# Single-residue edits to a nanobody modelled against PqqD

The target was the pyrroloquinoline quinone biosynthesis peptide chaperone PqqD from Acidobacteriota, or possibly one domain of it.

Target sequence: MVRARVAELTDASVPKFAAGCRWGGPTEAPVVLFPEGAIRVEGTGRVILELCDGHFSLAEIVQKLETQFILAPKGKISADVRTFLEQLHAKRIVDY

Starting nanobody (VHH) binder, numbered sequentially along the chain: EVQLVESGGGLVQAGGSLRLSCVASGITSGFFQLAWYRQPPGNERDWVATILGSLGSPADSVKGRFTVSRDNAKNTLYLQMNSLEPEDTATYYCWDGIFDIWGQGTLVTVSS

Computed backbone of the complex, before any changes:
Amino acid sequence: MVRARVAELTDASVPKFAAGCRWGGPTEAPVVLFPEGAIRVEGTGRVILELCDGHFSLAEIVQKLETQFILAPKGKISADVRTFLEQLHAKRIVDY
Amino acid sequence: EVQLVESGGGLVQAGGSLRLSCVASGITSGFFQLAWYRQPPGNERDWVATILGSLGSPADSVKGRFTVSRDNAKNTLYLQMNSLEPEDTATYYCWDGIFDIWGQGTLVTVSS
Repeated sequence: MVRARVAELTDASVPKFAAGCRWGGPTEAPVVLFPEGAIRVEGTGRVILELCDGHFSLAEIVQKLETQFILAPKGKISADVRTFLEQLHAKRIVDY
Repeated sequence: EVQLVESGGGLVQAGGSLRLSCVASGITSGFFQLAWYRQPPGNERDWVATILGSLGSPADSVKGRFTVSRDNAKNTLYLQMNSLEPEDTATYYCWDGIFDIWGQGTLVTVSS
């Protein structure tokens, strides 16, 4: 079955966990629970997903990460965040 | 499909350095977000460092001593471990967080 892409991720998009997905696991080793299982989320991935609560646009998420990675080349943080969120969208973990 | 193969583990004296490698093969997003975890003997698996694209983030317990990096031309993730302590003794695993795929692990033993 070929799955067509339903939504386009833009700077104005407001990502949030998809239906049936939520945080779980112990505080020191958090996971995102989704219908097919659970994934561990640490480091930069955790920072991004903590902001995927329906209150921050992609632009705002990128801006926040730019304060942590001040030496990153211009545009690289935005590209990395987009790729990450698109991958999670394909797994039905994140909607936008 | 992604396969992850770690190497570079071994026996090292406290204060020493090692560089671990994780060769990723296959086509997918698995190469985009990778992490190192470690499992000390008799303990649970602990997060060590994550790289997402080019953005590396070490755990607080190893910050300043361990550096995660990648070489996209070689499809390889690295963990440079400096100032090793006996508490760093563990089996180190490479992990693909998107597809939940683990490598086989490489043992690091730090003697005092």

All structures and outcomes described here were computed, so each verdict reflects a prediction and none an experiment.

## Gly97 to Lys

Gly97, in the binder's CDR3, only grazed target Ile39. On a first computed assessment, Lys appeared to hurt binding relative to the starting design, which remained the baseline. The variant could not be placed reliably on the target. A long, positively charged side chain may have been hard to accommodate near target Arg40.

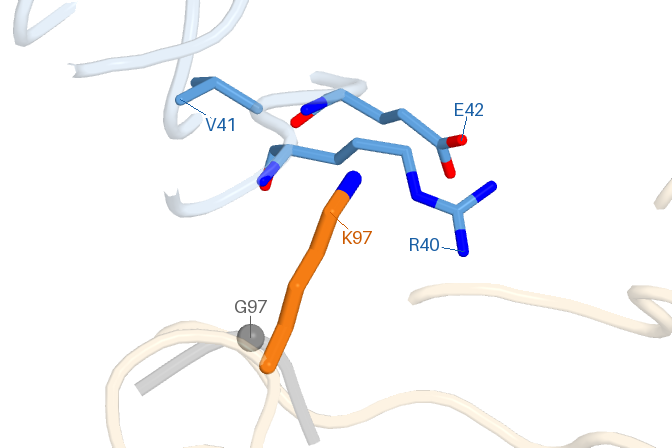
Binder Gly97 to Lys beside target Arg40, Val41 and Glu42, with the old side chain in gray, the new one in orange and target residues in blue. These views use one predicted model apiece and draw its polar contacts as dashes; a bond that most other predictions lack is treated as absent in the text.

## Phe32 to Tyr

Phe32, in CDR1, packed against Asp80, Thr83 and Phe84 on a target helix. The predicted interaction was essentially unaffected by Tyr, and Phe was kept. Tyr32 hydrogen-bonded to target Asp80 and packed against Asp80, Thr83 and Gln87, but no longer Phe84. Binder Leu55 also reached target Asp80. The polar gain may simply have offset the lost nonpolar contact.

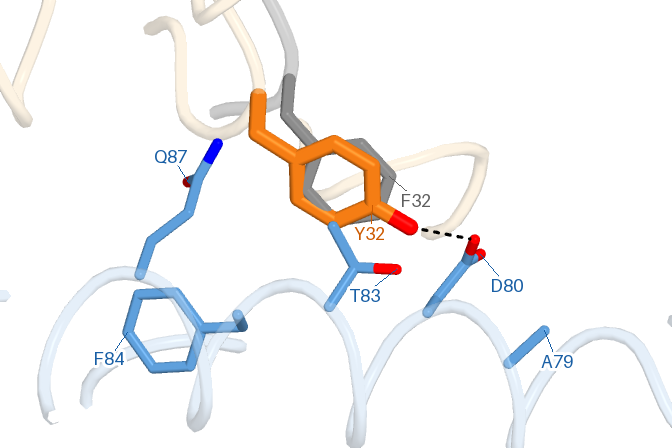
Binder Phe32 to Tyr with target Asp80, Thr83, Phe84 and Gln87.

## Thr50 to Ile

Thr50, in CDR2, lay in marginal contact with target loop residues Glu42 and Gly43. For predicted binding, Ile was detrimental, and it was discarded. No dependable binding geometry emerged. Replacing a hydroxyl with a larger hydrocarbon group plausibly suited this polar loop poorly.

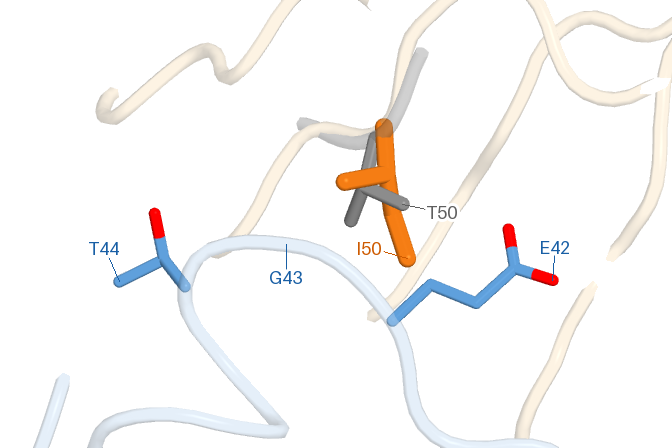
Binder Thr50 to Ile with target Glu42, Gly43 and Thr44.

## Ser54 to Lys

Ser54, in CDR2, packed against target Lys76 and hydrogen-bonded to target Asp80 through both backbone and side chain. According to the model, Lys probably lowered affinity sharply, so Ser stayed. The variant's position on the target was uncertain. Although Lys can pair with Asp, the edit removed a short, well-placed hydroxyl and may have brought positive charge too close to target Lys76.

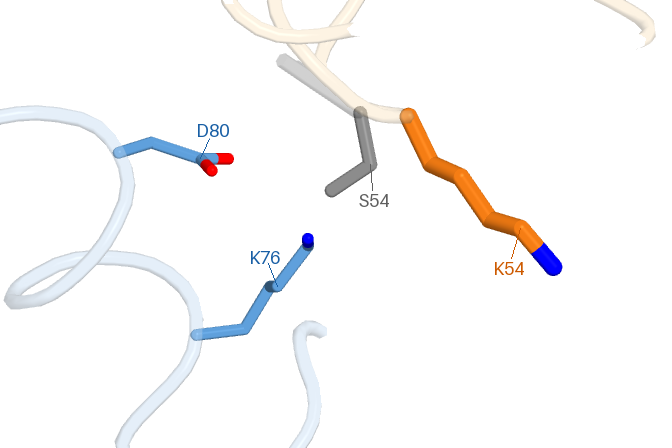
Binder Ser54 to Lys, with the variant superimposed on the earlier design's pose, beside target Lys76 and Asp80.

## Ile98 to Leu

Ile98, in CDR3, rested on target Phe84 and Leu88. Against the baseline, the computed outcome for Leu was a draw, and Ile was retained. Leu98 packed against target Lys91 instead. The hydrocarbon stem of that lysine may have offered a comparable surface for an aliphatic side chain.

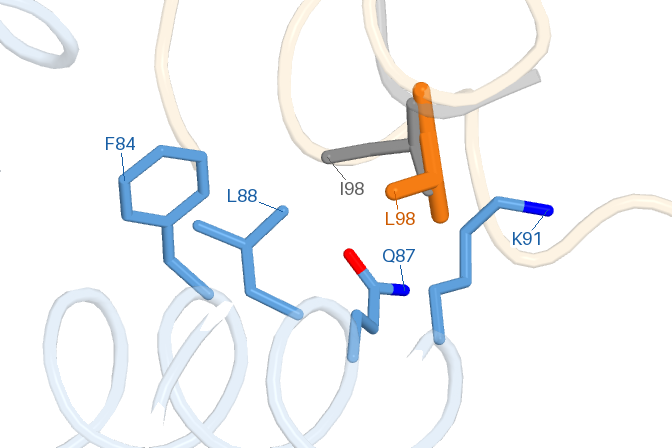
Binder Ile98 to Leu with target Phe84, Gln87, Leu88 and Lys91.

## Gly53 to Asn

Gly53, in CDR2, made only slight contact with target Asp80. In the prediction, Asn seemed to weaken binding, and the baseline stood. The complex was not modelled with confidence. Glycine needs little room and permits unusual backbone angles, and either property could have mattered this close to the target helix.

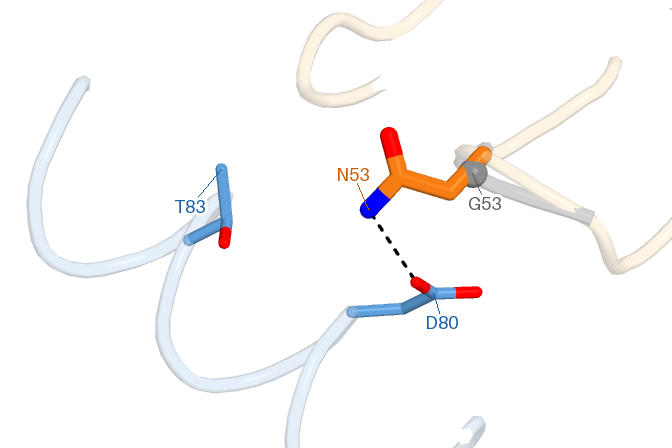
Binder Gly53 to Asn with target Asp80 and Thr83.

## Leu55 to Tyr

Leu55, in CDR2, nestled among target Thr44, Phe69 and Ile77. The modelled interaction suffered greatly with Tyr, and the edit was dropped. No trustworthy arrangement of the two chains was found. This largely nonpolar site probably fitted a branched aliphatic group better than a longer, rigid ring with a polar tip.

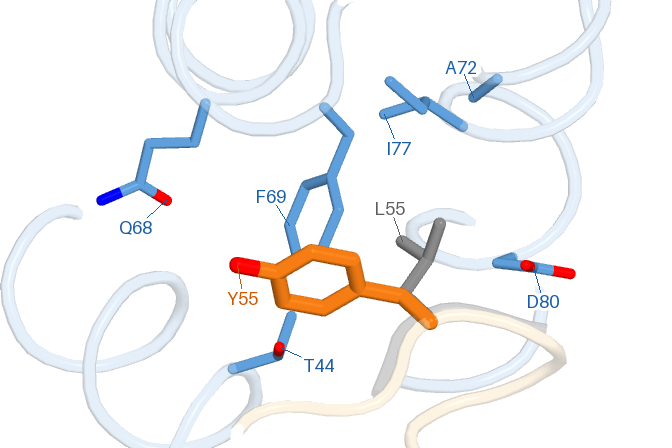
Binder Leu55 to Tyr, with the variant superimposed on the earlier design's pose, among target residues including Thr44, Phe69, Ile77 and Asp80.

## Gly56 to Pro

Gly56, in CDR2, brushed target Phe69. For binding to the target, Pro was predicted to be highly beneficial, and this variant became the baseline. Pro56 made only light contact with target Thr44 and Phe69, too little to explain so large a change. Proline restricts the backbone, so it may have held CDR2 in a shape that presented the neighboring residues well.

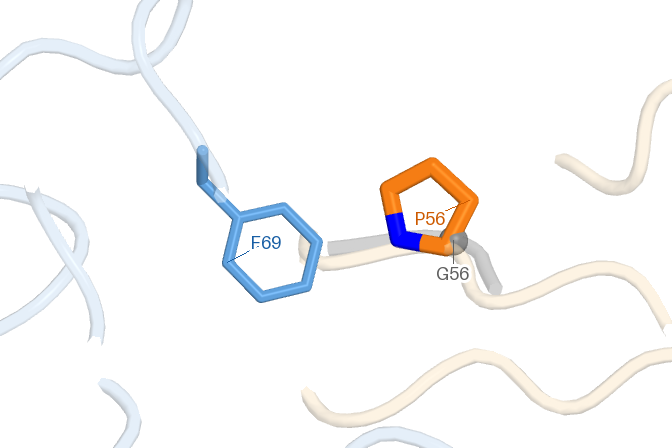
Binder Gly56 to Pro with target Phe69.

## Leu52 to Tyr

Leu52, in CDR2, sat between two target helices, touching Thr44, Ile48, Asp80 and Phe84. The model indicated that Tyr probably reduced affinity severely relative to the Pro56 baseline, and Leu was kept. The variant had no well-defined binding mode. A site enclosed by these residues may have lacked room for the aromatic ring and its hydroxyl.

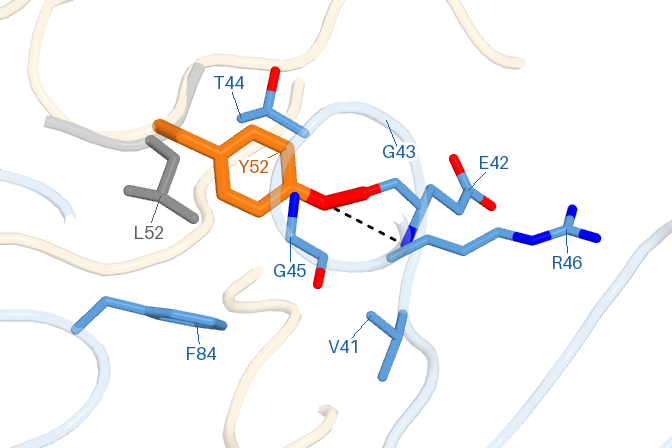
Binder Leu52 to Tyr with target residues Val41 through Arg46 and Phe84.

## Ser57 to Ala

Ser57, in CDR2, packed against target Gly43 and hydrogen-bonded to the backbone and side chain of target Thr44. The predicted outcome for Ala was about even with the baseline, which kept Ser. Ala57 retained the Gly43 contact without the hydrogen bonds, while binder Pro56 packed more closely on target Phe69. Either that packing compensated, or the bonds added little over those the same groups could make with water.

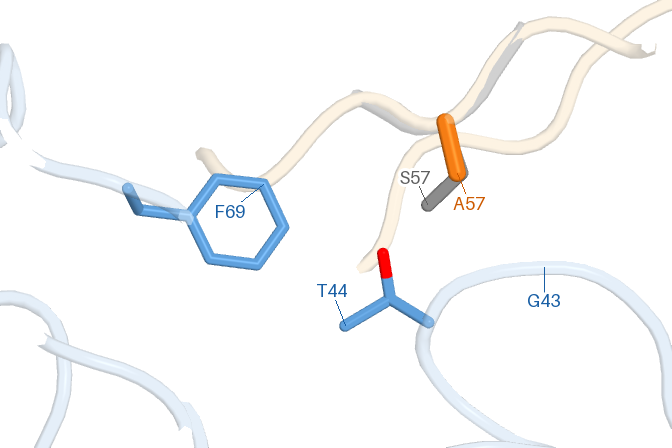
Binder Ser57 to Ala with target Gly43, Thr44 and Phe69.

## Pro56 to Phe

Pro56 lay lightly against target Thr44 and Phe69. As computed, Phe appeared to harm binding substantially, and it was not adopted. Phe56 merely skimmed target Phe69, with no real packing between the rings. The edit probably gave up proline's backbone restraint and gained little in exchange.

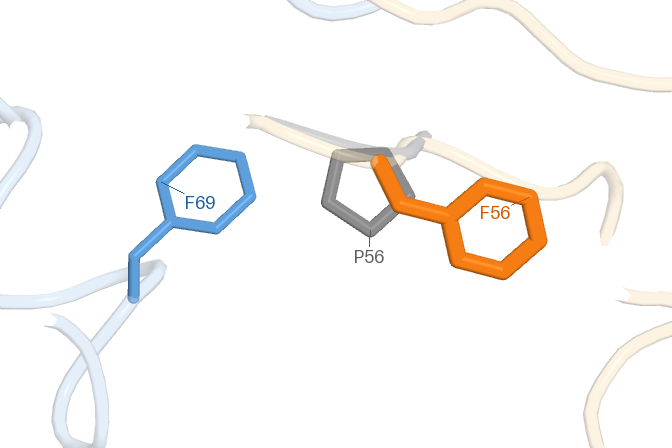
Binder Pro56 to Phe with target Phe69.

## Phe32 to Ile

The baseline still carried Phe32 against target Asp80, Thr83 and Phe84. The predicted interaction benefited from Ile, which joined Pro56 in the new baseline. Ile32 kept those contacts and added target Gln87. Binder Gln33 and Ile98 also recovered their starting contacts with target Phe84 and Leu88, respectively. A compact, branched side chain may have let this face settle against the helix better than either aromatic ring did.

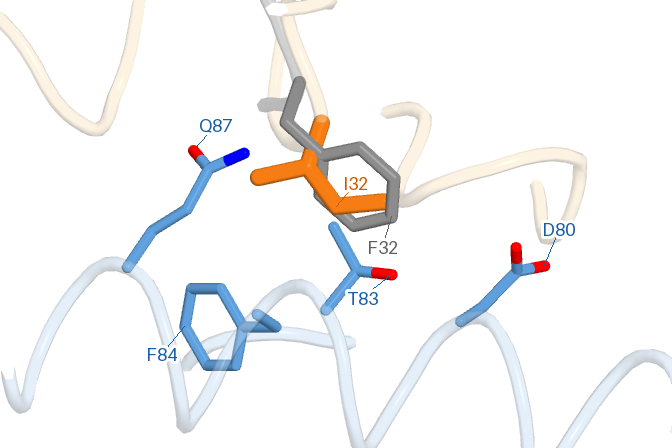
Binder Phe32 to Ile with target Asp80, Thr83, Phe84 and Gln87.

## Gln33 to Asn

Gln33, in CDR1, packed against target Phe84. For modelled binding, Asn was beneficial, and it was carried forward alongside Ile32 and Pro56. Asn33 touched the same target residue, so the contacts did not account for the gain. An amide shorter by one methylene may have fitted more easily, with less flexibility to lose on binding.

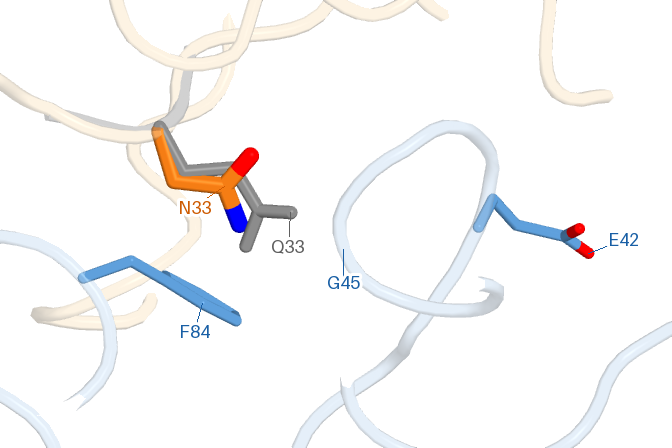
Binder Gln33 to Asn with target Glu42, Gly45 and Phe84.

## Leu52 to Asn

Leu52 occupied the site lined by target Thr44, Ile48, Asp80 and Phe84. By the model's estimate, Asn probably caused a large drop in affinity, and the baseline was unchanged. The nanobody's placement became unreliable. Asn is close to Leu in size but polar, so this result and that of Tyr suggested a need for nonpolar character as well as fit.

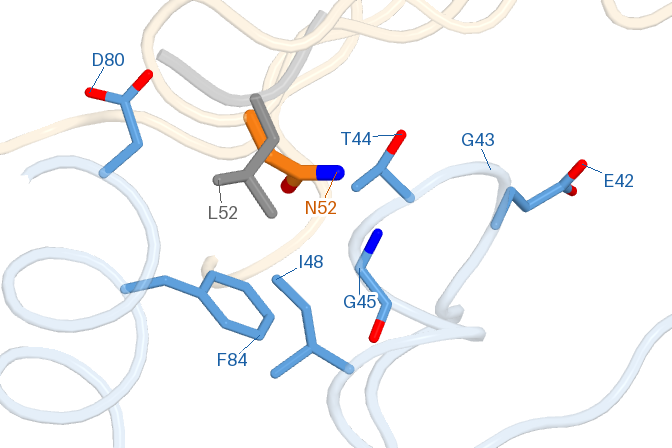
Binder Leu52 to Asn among target residues including Thr44, Ile48, Asp80 and Phe84.

## Asn33 to Ser

Asn33 lay against target Phe84. Compared with the baseline, the computed outcome for Ser was a heavy loss, and Asn stayed. Ser33 still touched Phe84, but the backbone hydrogen bond from binder Leu55 to target Thr44 disappeared. Shortening was evidently not favorable in itself. Asn may have had the right length and shape to support the nearby CDR2, with Gln too long and Ser too small.

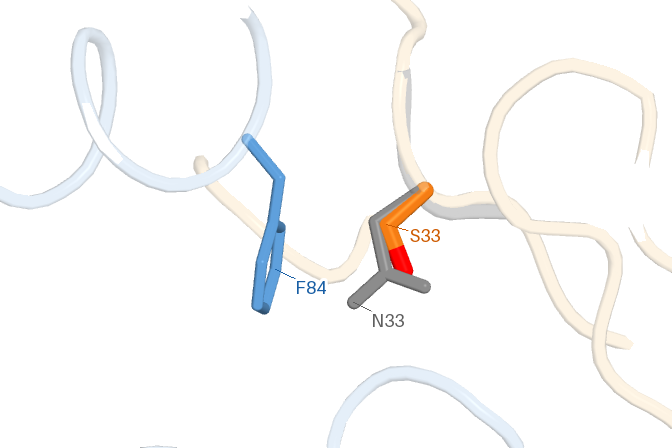
Binder Asn33 to Ser with target Phe84.

## Gly53 to Leu

Gly53 had sat at the fringe of contact with target Asp80. In the calculation, Leu seemed to impair binding severely, and Gly was retained. The model found no convincing complex. Since polar Asn and nonpolar Leu both fared poorly, the likelier constraint was space or backbone geometry, whatever the side chain's polarity.

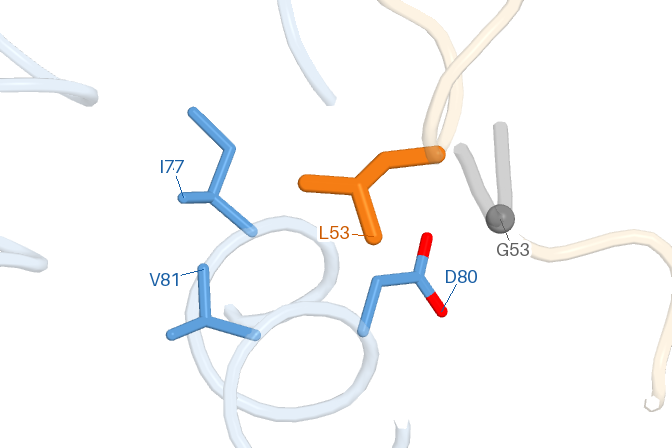
Binder Gly53 to Leu with target Ile77, Asp80 and Val81.

## Leu52 to Phe

Leu52 contacted Thr44 and Ile48 on one target helix and Asp80 and Phe84 on another. The predicted interaction suffered markedly with Phe, and the edit was set aside. The docking of this variant remained unresolved. Phe is nonpolar and lacks the hydroxyl of Tyr, so ring bulk probably sufficed to disrupt the site. Among the residues tried, only Leu combined moderate size with hydrophobicity.

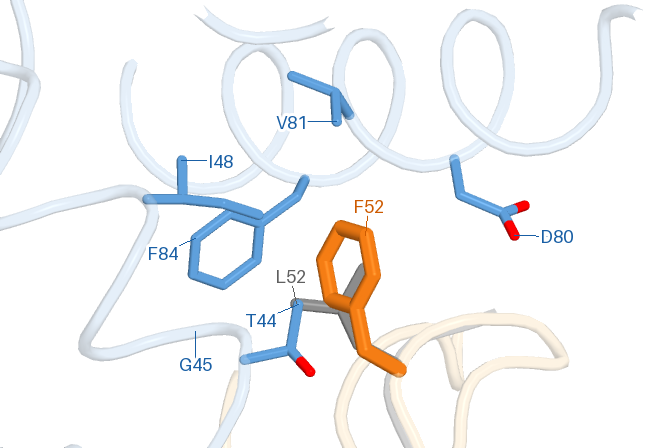
Binder Leu52 to Phe among target residues including Thr44, Ile48, Asp80, Val81 and Phe84.

## Pro56 to Met

Pro56 bordered target Thr44 and Phe69, touching each only faintly. For binding, Met was expected to be detrimental, and Pro remained. Met56 made similarly faint contacts, and binder Ser54 regained packing against target Lys76, so the contacts did not explain the decline. Gly, Phe and Met all fared worse than Pro, consistent with a role for backbone restraint.

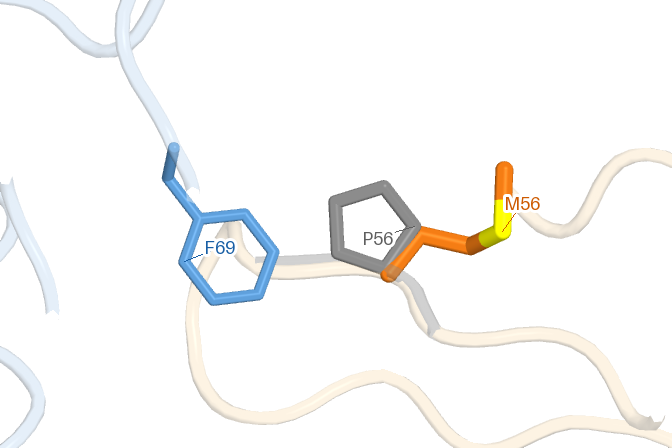
Binder Pro56 to Met with target Phe69.

## The resulting design

The best design combined Gly56 to Pro, Phe32 to Ile and Gln33 to Asn. It was predicted to bind far better than the starting nanobody, and its interface was modelled with confidence.

Final sequence: EVQLVESGGGLVQAGGSLRLSCVASGITSGFINLAWYRQPPGNERDWVATILGSLPSPADSVKGRFTVSRDNAKNTLYLQMNSLEPEDTATYYCWDGIFDIWGQGTLVTVSS

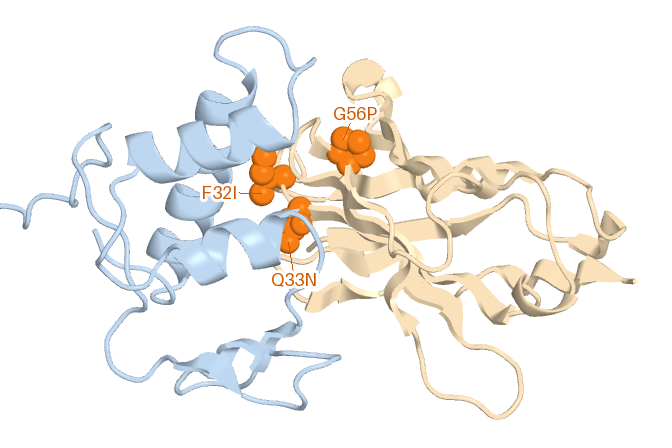
The whole final complex, with the target in pale blue, the binder in pale orange and the side chains that differ from the start as orange spheres.

## What the predictions favor against PqqD

The predictions favor a closely fitted CDR2. Binder Leu52 supplies a medium-sized aliphatic side chain between target Thr44, Ile48, Asp80 and Phe84, and Leu55 supplies another against target Thr44, Phe69 and Ile77. The loop does best with Gly at 53, Ser at 54 to hydrogen-bond with target Asp80, and Pro at 56, probably for rigidity. Position 57 accepts either Ser or Ala.

Around target Phe84, the predictions favor a branched aliphatic residue, Ile, at binder position 32 and a short amide, Asn, at 33. Position 98 accepts Ile or Leu. Binder Tyr37, Trp95, Asp100 and Trp102 cover target Ile39 and Arg40, and binder Trp47 lies against target Glu42 and Gly43. These five were never edited, so their preferences are unknown.

The edits to avoid, on these predictions, are aromatic rings at binder positions 52, 55 and 56, Asn at 52, Asn or Leu at 53, Lys at 54 or 97, Ile at 50, Met at 56 and Ser at 33. Sparse contact did not mean spare room, since enlarging a lightly touching residue was unfavorable except when Pro replaced Gly56. Overall, the modelled surface favors compact side chains that match its shape over added bulk or positive charge.